Q: The target is an HTH LytTR-type domain-containing protein from Bacteroidota, and the binder is a nanobody.

Target: MVTSRISNLPSIAVSVPSTEYNAYSLETLRLPKISDVVKRENIKEGFISLPVCCKKSISVAWKDITHLEATSNYTKFYFSNGKNLLVSRTMKDFLSKLDAEMFVRVHKSFAVNLNYIVQYDVKEDMFVELKSGAKISVSRRKKKDFLEKRRQYFEN

Starting design: QWQLVESGGGLVQAGGSLRLSCTASGFTFSEYNMGWYRQTAGNEREWVAFITKYGFTSYADSVKGRFTISRDNAKNTVYLQMNSLKPEDTAVYYCATKEDIYAEPDSWGQGTPVTVSS

Predicted structure:
């Protein structure tokens, strides 16, 4: 695989990786992103208050949240330190309180923090991989929206 | 048969450094995410560091800035470089495979003891 150092030259057409000699499907015509994806220079800071037991809440920095998972009327928050927290509120409610440029809903059950994406393939059954090692399904309906929001987020 | 073998532990003075190694066999090492854990007597194993198959790393707050996890897929080995060691880093260190940072480890090594004296 050609590892062009993607600093600020997104359209360098140096060469097609050799693994492409025998594949001409739409999925193989889109080169996978390298693991050192262009990083956003101005990462917004912010916090979200999460309810916990006994009418208490904790303040969590957006930067520490890797992704959210919806199950019925609960939301599971996943953190960069490997911990998680289950909260009795819908993911839609939390997404309205999180930065809409940073957090993107990719599935009815998942939203991801764009800063944690390591790799993804553009296929019919699309997954994104996060710096946590987690693989998150991207629904077909959300695929185009995700790609556009990711592009906008890292372009400024 | 999967095997993980840690090495590199020992006795070191506070402020010193050690490099732990964990050599894997019996599986396709490059396809697995790896972690380091540590355990003091009477306590549960504590997560220390994690590295994905793509080389992205994560650290527990207690070691961030002092410890570095790395991997060499050609040698089927994961490393933990431990700098600025403190007496509270004294533990048996284990490497492990895991599906992601949130998952329970799939396999463990035998452990390598580290003692940091003041």
């Amino acid at each position: 695989m050609v590892t062009s150092r993607i600093s600020n030259l997104p359209s360098i057409a140096v060469s097609v990786p050799s693994t492409e000699y025998n594949a001409y499907s739409l999925e193989t015509l889109r080169l996978p992103k390298i693991s050192d994806v262009v990083k956003r220079e101005n990462i917004k800071e912010g916090f979200i208050s999460l309810p916990v037991c006994c009418k208490k809440s904790i303040s969590v920095a957006w930067k520490d949240i890797t992704h959210l998972e919806a199950t019925s009327n609960y939301t599971k928050f996943y953190f960069s330190n490997g911990k998680n927290l289950l909260v009795s509120r819908t993911m839609k409610d939390f997404l309205s309180k999180l930065d809409a440029e940073m957090f993107v809903r990719v599935h009815k059950s998942f939203a991801v923090n764009l800063n944690y994406i390591v790799q993804y393939d553009v296929k019919e059954d699309m997954f994104v991989e996060l710096k946590s090692g987690a693989k998150i399904s991207v629904s077909r309906r959300k695929k185009k929206d995700f790609l556009e929001k990711r592009r906008q987020y890292f372009e400024n | 048969q999967w095997q993980l073998v840690e090495s590199g532990g020992g006795l070191v003075q506070a402020g010193g450094s050690l490099r732990l190694s964990c050599t894997a066999s019996g599986f396709t090492f490059s396809e697995y995410n790896m972690g380091w854990y540590r355990q003091t007597a009477g306590n549960e194993r504590e997560w220390v560091a994690f590295i994905t198959k793509y080389g992205f790393t994560s650290y527990a707050d207690s070691v961030k800035g002092r410890f570095t996890i790395s991997r060499d897929n050609a040698k089927n080995t994961v490393y933990l470089q431990m700098n600025s060691l403190k007496p509270e880093d004294t533990a048996v260190y284990y490497c492990a495979t895991k599906e992601d940072i949130y998952a329970e480890p799939d396999s463990w090594g035998q452990g390598t003891p580290v003692t940091v004296s003041s």

How does this design sit on the target?

A: The structures are modeled, so every effect on binding is a prediction, not a measurement. Numbering is sequential along each chain, without an antibody scheme.

In the binder's CDR2 loop, F50 rests on target S132, F56 lies against target V118 and K131, and Y54 meets target V118 while hydrogen-bonding to Q119 and E129. In CDR3, D100 touches target G133 and A134. I101 contacts target G82 and S132, pairing backbones with the latter. Y102 sits among target H67, Y78, F79, G82 and S132, hydrogen-bonding to T66 and the F79 backbone.

Q: What happens with the binder mutations F50→Y/D100→P?

A: F50 touches target S132, and D100 touches target G133 and A134. The variant is predicted to be strongly deleterious, with no reliable placement on the target. The added hydroxyl may crowd the interface, or proline may distort CDR3.

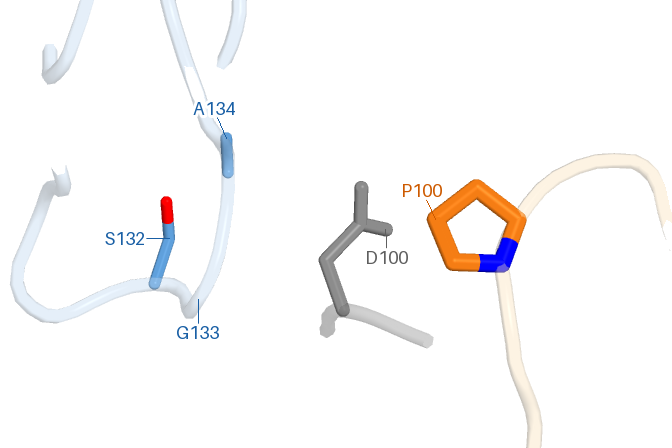
D100→P is overlaid on the earlier pose near target S132, G133 and A134, with the old side chain gray, the new one orange and target residues blue. In every panel, a dashed line is a polar contact in that particular model; only those that persist from model to model count as bonds in the text.

Q: Y54 meets target V118, Q119 and E129, and F56 meets target V118 and K131. How does Y54→Q/F56→D fare?

A: It is predicted to be highly deleterious, and its position is uncertain. Trading both rings for smaller polar groups probably removes the nonpolar cover over target V118.

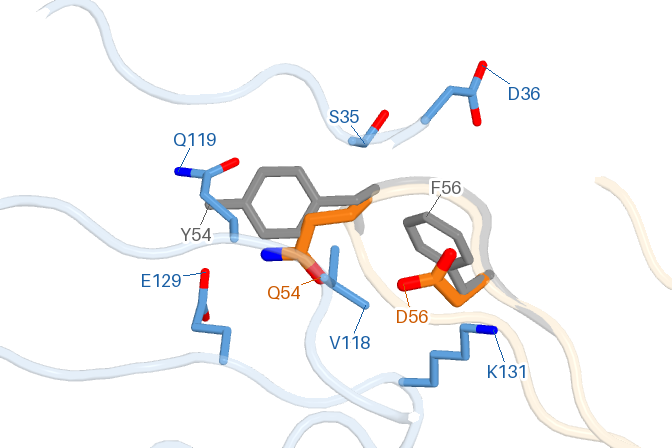
Y54→Q/F56→D is overlaid on the earlier pose near target V118, Q119, E129 and K131.

Q: What about N33→G in CDR1?

A: N33 only grazes target G133. The mutation is predicted to be severely deleterious, leaving no dependable pose. So faint a contact does not explain this; glycine may loosen the binder's own loop structure.

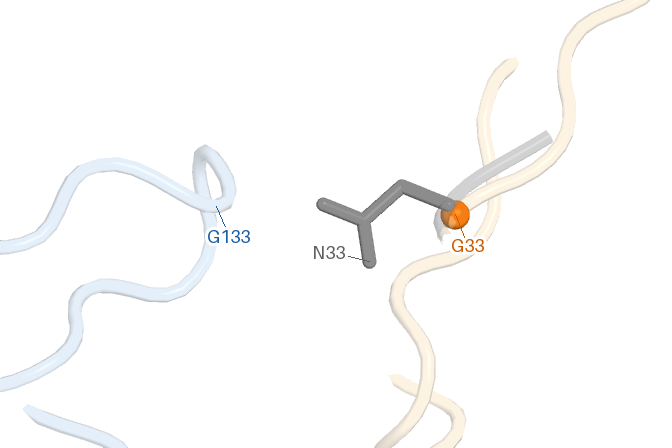
N33→G appears on the earlier pose beside target G133.

Q: And D100→N, where the aspartate lies against target G133 and A134?

A: This is predicted to be beneficial, and the variant becomes the current lead. The pose shifts, but N100 touches the same residues, so the contacts offer no clear reason. A neutral amide may be easier to shield from water than a carboxylate at this uncharged patch.

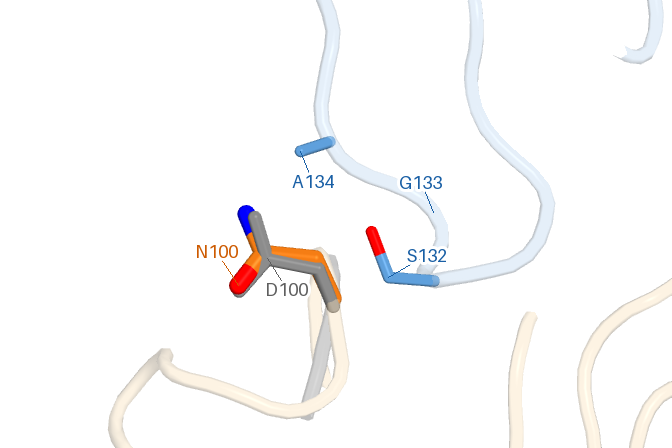
D100→N is shown near target S132, G133 and A134, with the old binder laid onto the new pose.

Q: On that lead, what does E31→D/I101→L/Y102→W do?

A: E31 has no stable partner, I101 touches target N81, G82 and S132, and Y102 hydrogen-bonds to target T66 and F79. The combination is predicted to be strongly deleterious and cannot be placed reliably. Tryptophan is bulkier and lacks tyrosine's hydroxyl, making it a plausible cause, though no mutation is isolated.

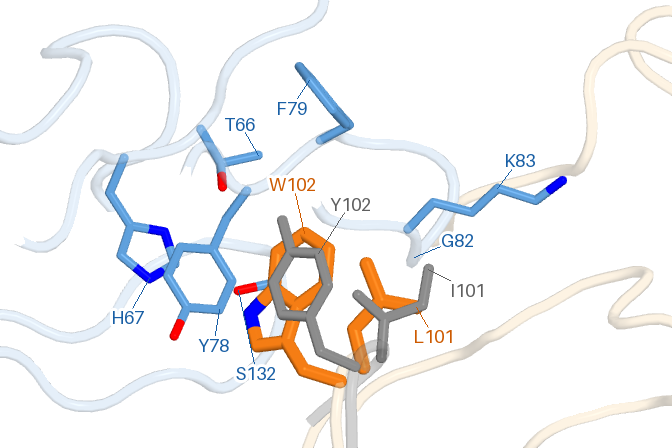
Y102→W/I101→L is shown with target T66, H67, Y78, F79 and S132.

Q: How about E31→W/T52→Q/N100→L?

A: E31 makes no lasting contact, T52 brushes target K131 through G133, and N100 meets target G133 and A134. The effect is predicted to be very deleterious, with no trustworthy pose. Glutamine may be too long for its space, or leucine poorly suited to lying near polar backbone.

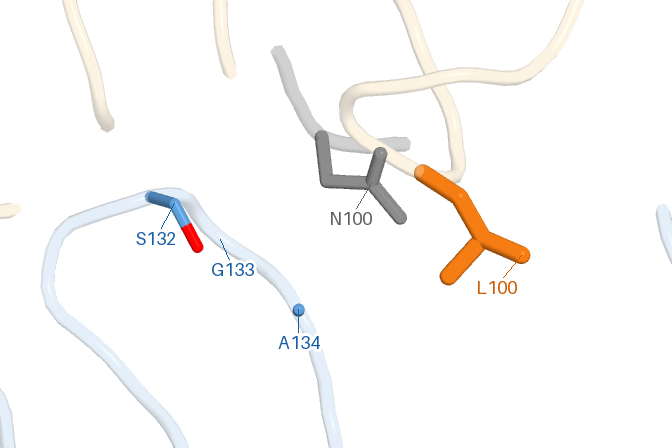
N100→L is overlaid on the earlier pose near target S132, G133 and A134.

Q: What follows from Y32→M/I101→N/Y102→T?

A: Y32 lacks a regular partner, while I101 and Y102 both lie against target G82 and S132, with Y102 also reaching target T66 and Y78. This variant is predicted to be severely deleterious, and its placement is unresolved. Small polar side chains probably cannot replace that CDR3 packing.

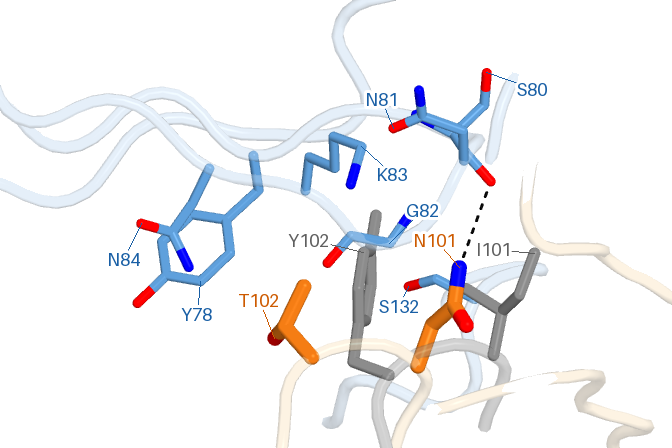
Y102→T/I101→N is drawn with target Y78, N81, G82 and S132.

Q: K53 just reaches target E129, and I101 contacts target N81, G82 and S132. What about K53→R/I101→L?

A: The pair is predicted to be strongly beneficial, and both mutations pass into the current lead. In a shifted pose, R53 forms a salt bridge with target E129. L101 meets target S80, G82 and S132, keeping the backbone bond to S132. Binder T52 gains a hydrogen bond to the target K131 backbone and F56 reaches target S80, although Y54 stops packing against target Q119.

Arginine's broad charged group may reach the glutamate more readily, and leucine, branching farther from its backbone, may seat CDR3 better. Their shares cannot be separated.

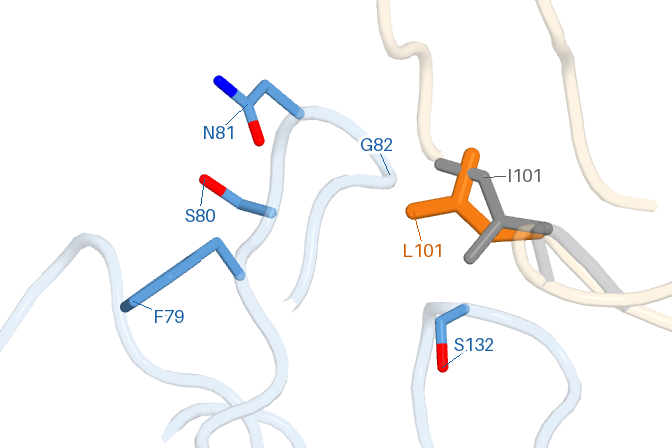
I101→L is shown near target S80, G82 and S132, with the old binder laid onto the new pose.

Q: How does T52→N/L101→I/Y102→F compare with that lead?

A: T52 bonds to target K131 and touches S132, L101 contacts target S80, G82 and S132, and Y102 bonds to target T66 and F79. Together the mutations are predicted to be highly deleterious. The binder sits differently: N52 keeps its bond but loses target S132, and I101 loses target S80. F102 retains the ring packing without the hydrogen bonds, which suggests, without isolating it, that the hydroxyl matters.

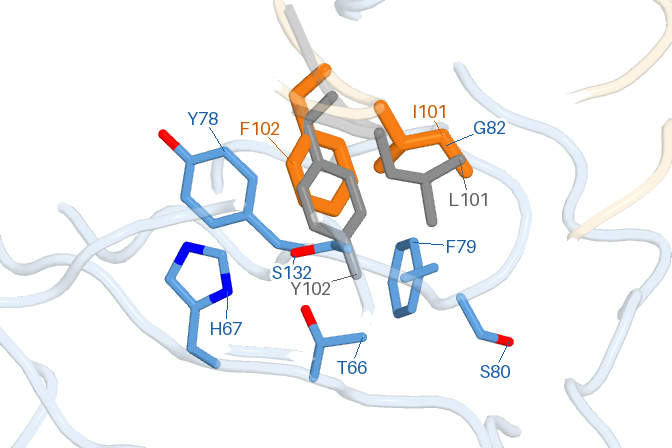
Y102→F/L101→I is shown near target T66, Y78, F79 and S132, with the old binder laid onto the new pose.

Q: And Y32→K/T52→S/F56→Y?

A: Y32 has no consistent contact, T52 meets target K131 and S132, and F56 touches target S80, Y116, K131 and S132. This set is predicted to be beneficial and is carried forward as the current lead.

Y56 now lies against target I34, Y116 and K131 and hydrogen-bonds to the S80 backbone. S52 keeps the bond to target K131, and K32 remains unengaged. As the pose shifts, binder E31 and R53 reach target L31, and F50 meets target S132. The new hydroxyl plausibly anchors the ring, though the smaller serine could also help.

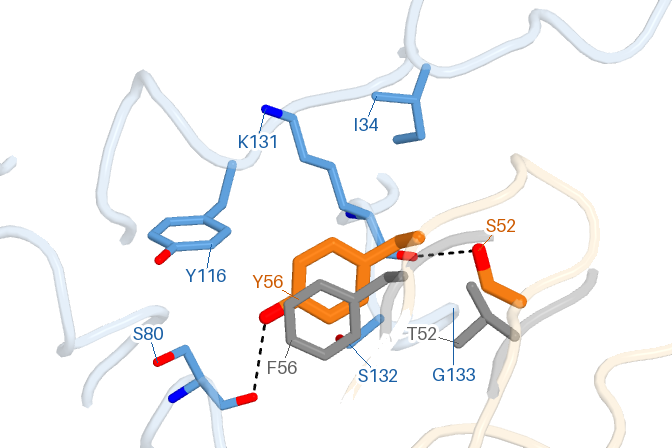
F56→Y/T52→S is drawn with target I34, S80, Y116 and K131.

Q: What does Y54→T/S58→R/Y59→M do from there?

A: Y54 now lies against target P32, I34, V118 and K131, bonding to Q119, E129 and the I34 backbone. S58 bonds to the target S80 backbone, and Y59 skims target N81. The result is predicted to be strongly deleterious.

In the shifted pose, T54 only grazes target V118 and E129, R58 keeps its bond, and M59 has no stable partner. The contacts with target L31 and binder S52's hydrogen bond also disappear. Losing the large, well-connected ring is the likeliest cause.

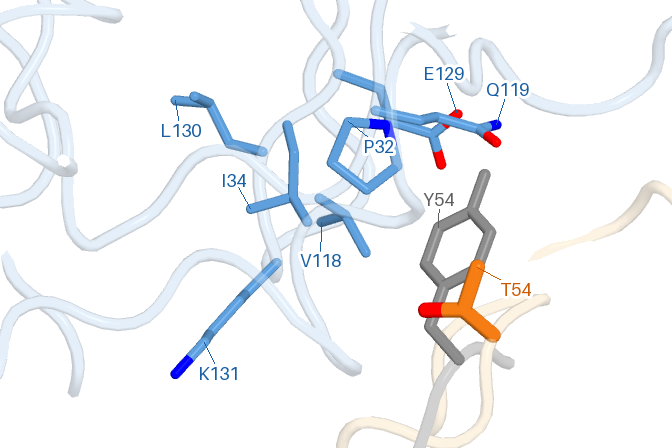
Y54→T is shown with target P32, I34, V118, Q119 and E129.

Q: R53 touches target L31 and pairs with E129, while Y102 lies by target H67 and Y78, bonding to T66 and F79. What about R53→Y/Y102→L?

A: That is predicted to be severely deleterious, with no credible pose. Either mutation could be responsible: tyrosine cannot supply the positive charge, and leucine has neither ring nor hydroxyl.

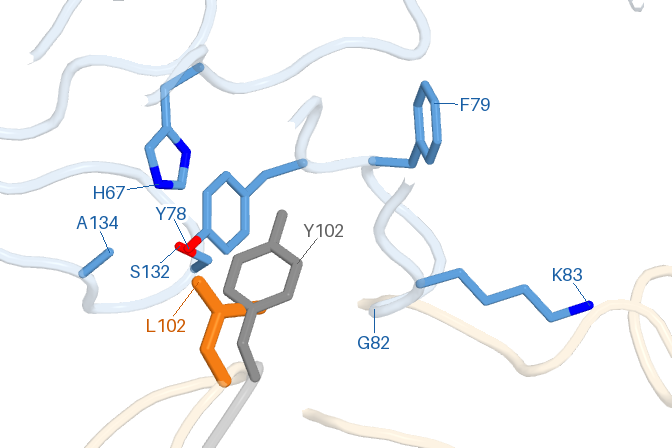
Y102→L is drawn with target H67, Y78, F79 and G82.

Q: How does E31→A/Y56→N/S58→D turn out?

A: E31 touches target L31, Y56 covers target I34, Y116 and K131, and both Y56 and S58 bond to the target S80 backbone. The variant is predicted to be highly deleterious, and its contacts are uncertain. Asparagine probably leaves the ring's space unfilled, while aspartate may put a charge near a backbone carbonyl.

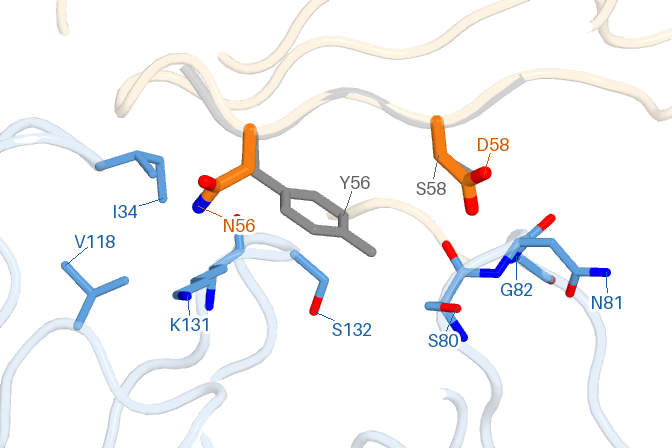
Y56→N/S58→D is overlaid on the earlier pose near target I34, S80, N81 and K131.

Q: What is the effect of S52→G/N100→Q/L101→A?

A: S52 bonds to target K131, N100 meets target G133 and A134, and L101 rests on target G82 and S132. Changing them together is predicted to be very deleterious, and no clear pose emerges. Glycine and alanine may leave gaps along this target segment, and glutamine may be too long.

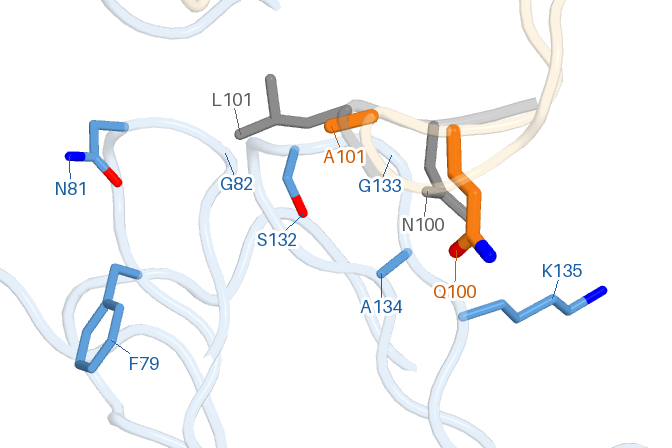
L101→A/N100→Q appears on the earlier pose near target G82, S132, G133 and A134.

Q: What about Y56→F/N100→D/L101→I, which restores starting residues?

A: Y56 bonds to target S80 and touches I34, while N100 and L101 line target S132 through A134. The reversion is predicted to be deleterious. F56 touches target S80 without bonding and loses I34, D100 keeps the same neighbors, and I101 adds target N81. Contacts with target L31 and P32 vanish, so a looser hold on that edge may contribute.

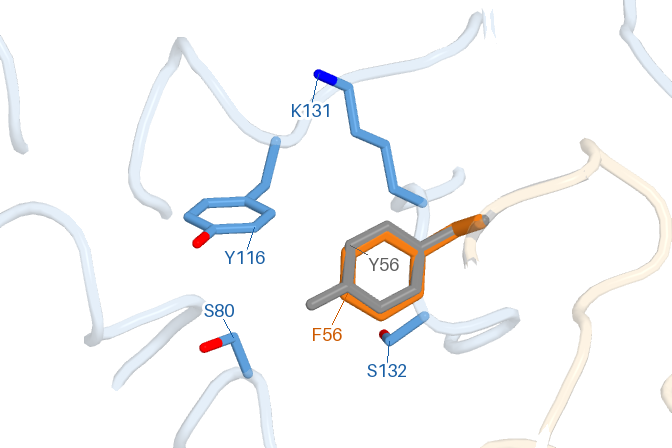
Y56→F is shown near target S80, Y116 and K131, with the old binder laid onto the new pose.

Q: And Y56→F/L101→I, keeping N100?

A: Again Y56 bonds to target S80, and L101 touches target G82 and S132. This too is predicted to be deleterious. The pose shifts, losing the S80 bond and the contacts with target L31, P32 and I34. The decline therefore does not require binder D100; the missing hydroxyl, the altered branching or both may account for it.

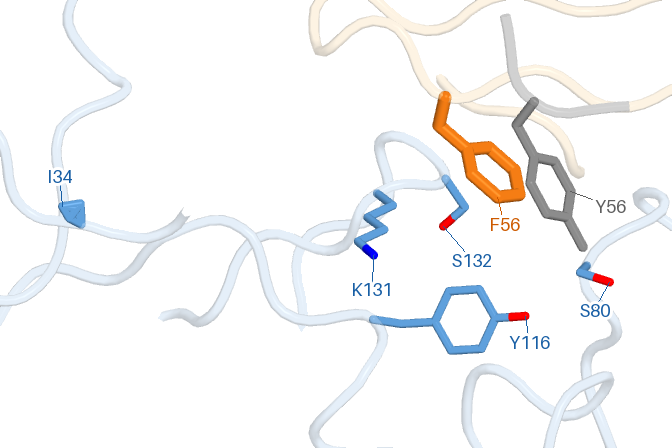
Y56→F is drawn with target I34, S80, Y116 and K131.

Q: How does F50→Y/N100→S/Y102→L do?

A: F50 contacts target S132, N100 meets target G133 and A134, and Y102 occupies the site around target T66 and Y78. The mutations are predicted to be strongly deleterious, leaving the binder's position in doubt. Losing tyrosine's packing and bonds is a likely factor, though F50→Y also appeared in an earlier unfavorable variant.

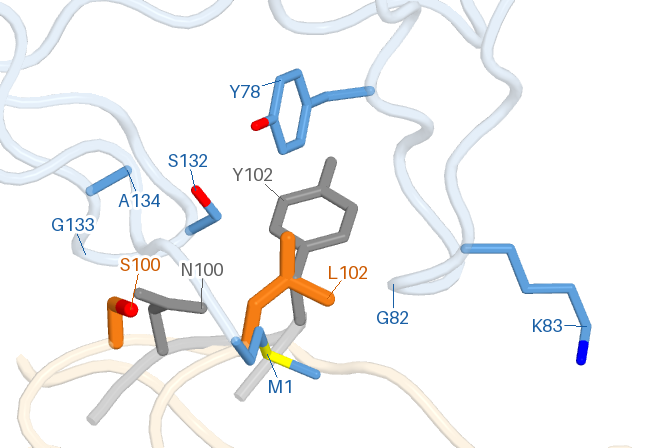
Y102→L/N100→S is shown with target Y78, G82, G133 and A134.

Q: R53 contacts target L31 and E129, and G55 lightly brushes target I34. What does R53→N/G55→F do?

A: It is predicted to be highly deleterious. Neither new residue holds a target contact, so the salt bridge is gone, along with the packing on target L31 and P32 and binder S52's hydrogen bond. The lost charge may matter, and replacing glycine may strain the CDR2 turn.

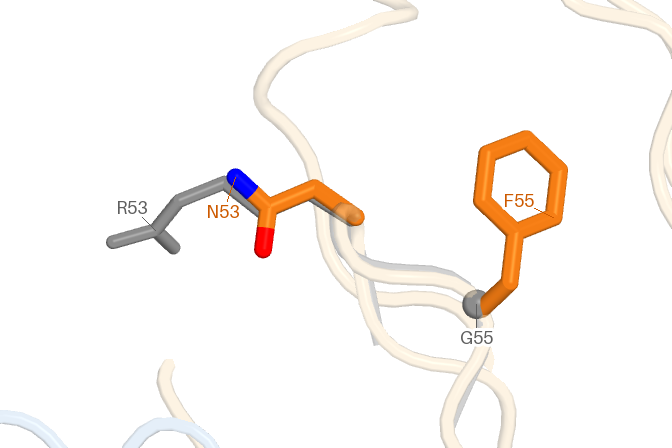
R53→N/G55→F is shown with the old binder laid onto the new pose and no target residue close enough to draw.

Q: Which design ranks best overall?

A: The one carrying Y32→K/T52→S/K53→R/F56→Y/D100→N/I101→L. It is predicted to be far better than the start, with a confidently modeled interface. Its framework also takes part: W47 touches target N81, and D61 forms a salt bridge with target K83.

Final design: QWQLVESGGGLVQAGGSLRLSCTASGFTFSEKNMGWYRQTAGNEREWVAFISRYGYTSYADSVKGRFTISRDNAKNTVYLQMNSLKPEDTAVYYCATKENLYAEPDSWGQGTPVTVSS

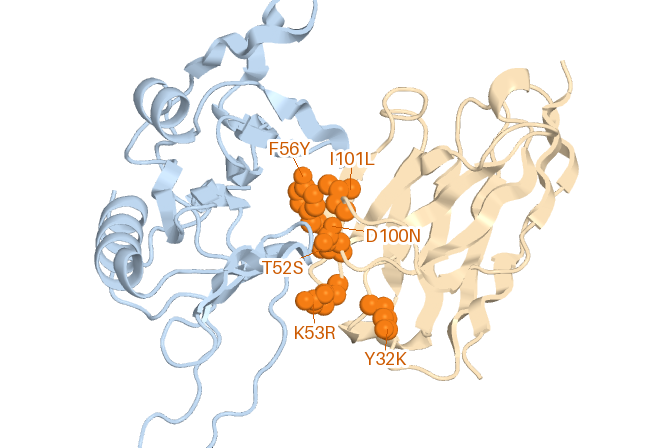
The whole final complex shows the target in pale blue, the binder in pale orange and side chains that differ from the start as orange spheres.

Q: What does this target want from a binder?

A: The predictions favor tyrosines at binder positions 54, 56 and 102, each combining ring packing with hydrogen bonding. Y54 serves the patch around target V118, Q119 and E129, Y56 spans target I34, Y116 and S80, and Y102 fits beside target T66, H67, Y78 and F79.

They also favor arginine at 53 opposite target E129, and a close fit along target K131 through A134: a small hydroxyl side chain at 52, neutral asparagine at 100 and leucine at 101. Many hydrogen bonds go to the target's backbone, so precise placement probably matters.

The predictions argue against shrinking the interface rings, removing their hydroxyls, losing the charge at 53, enlarging 52 or 55, or putting glycine at 33. Only D100→N and N33→G appear on their own, so the other preferences are inferred from combined mutations.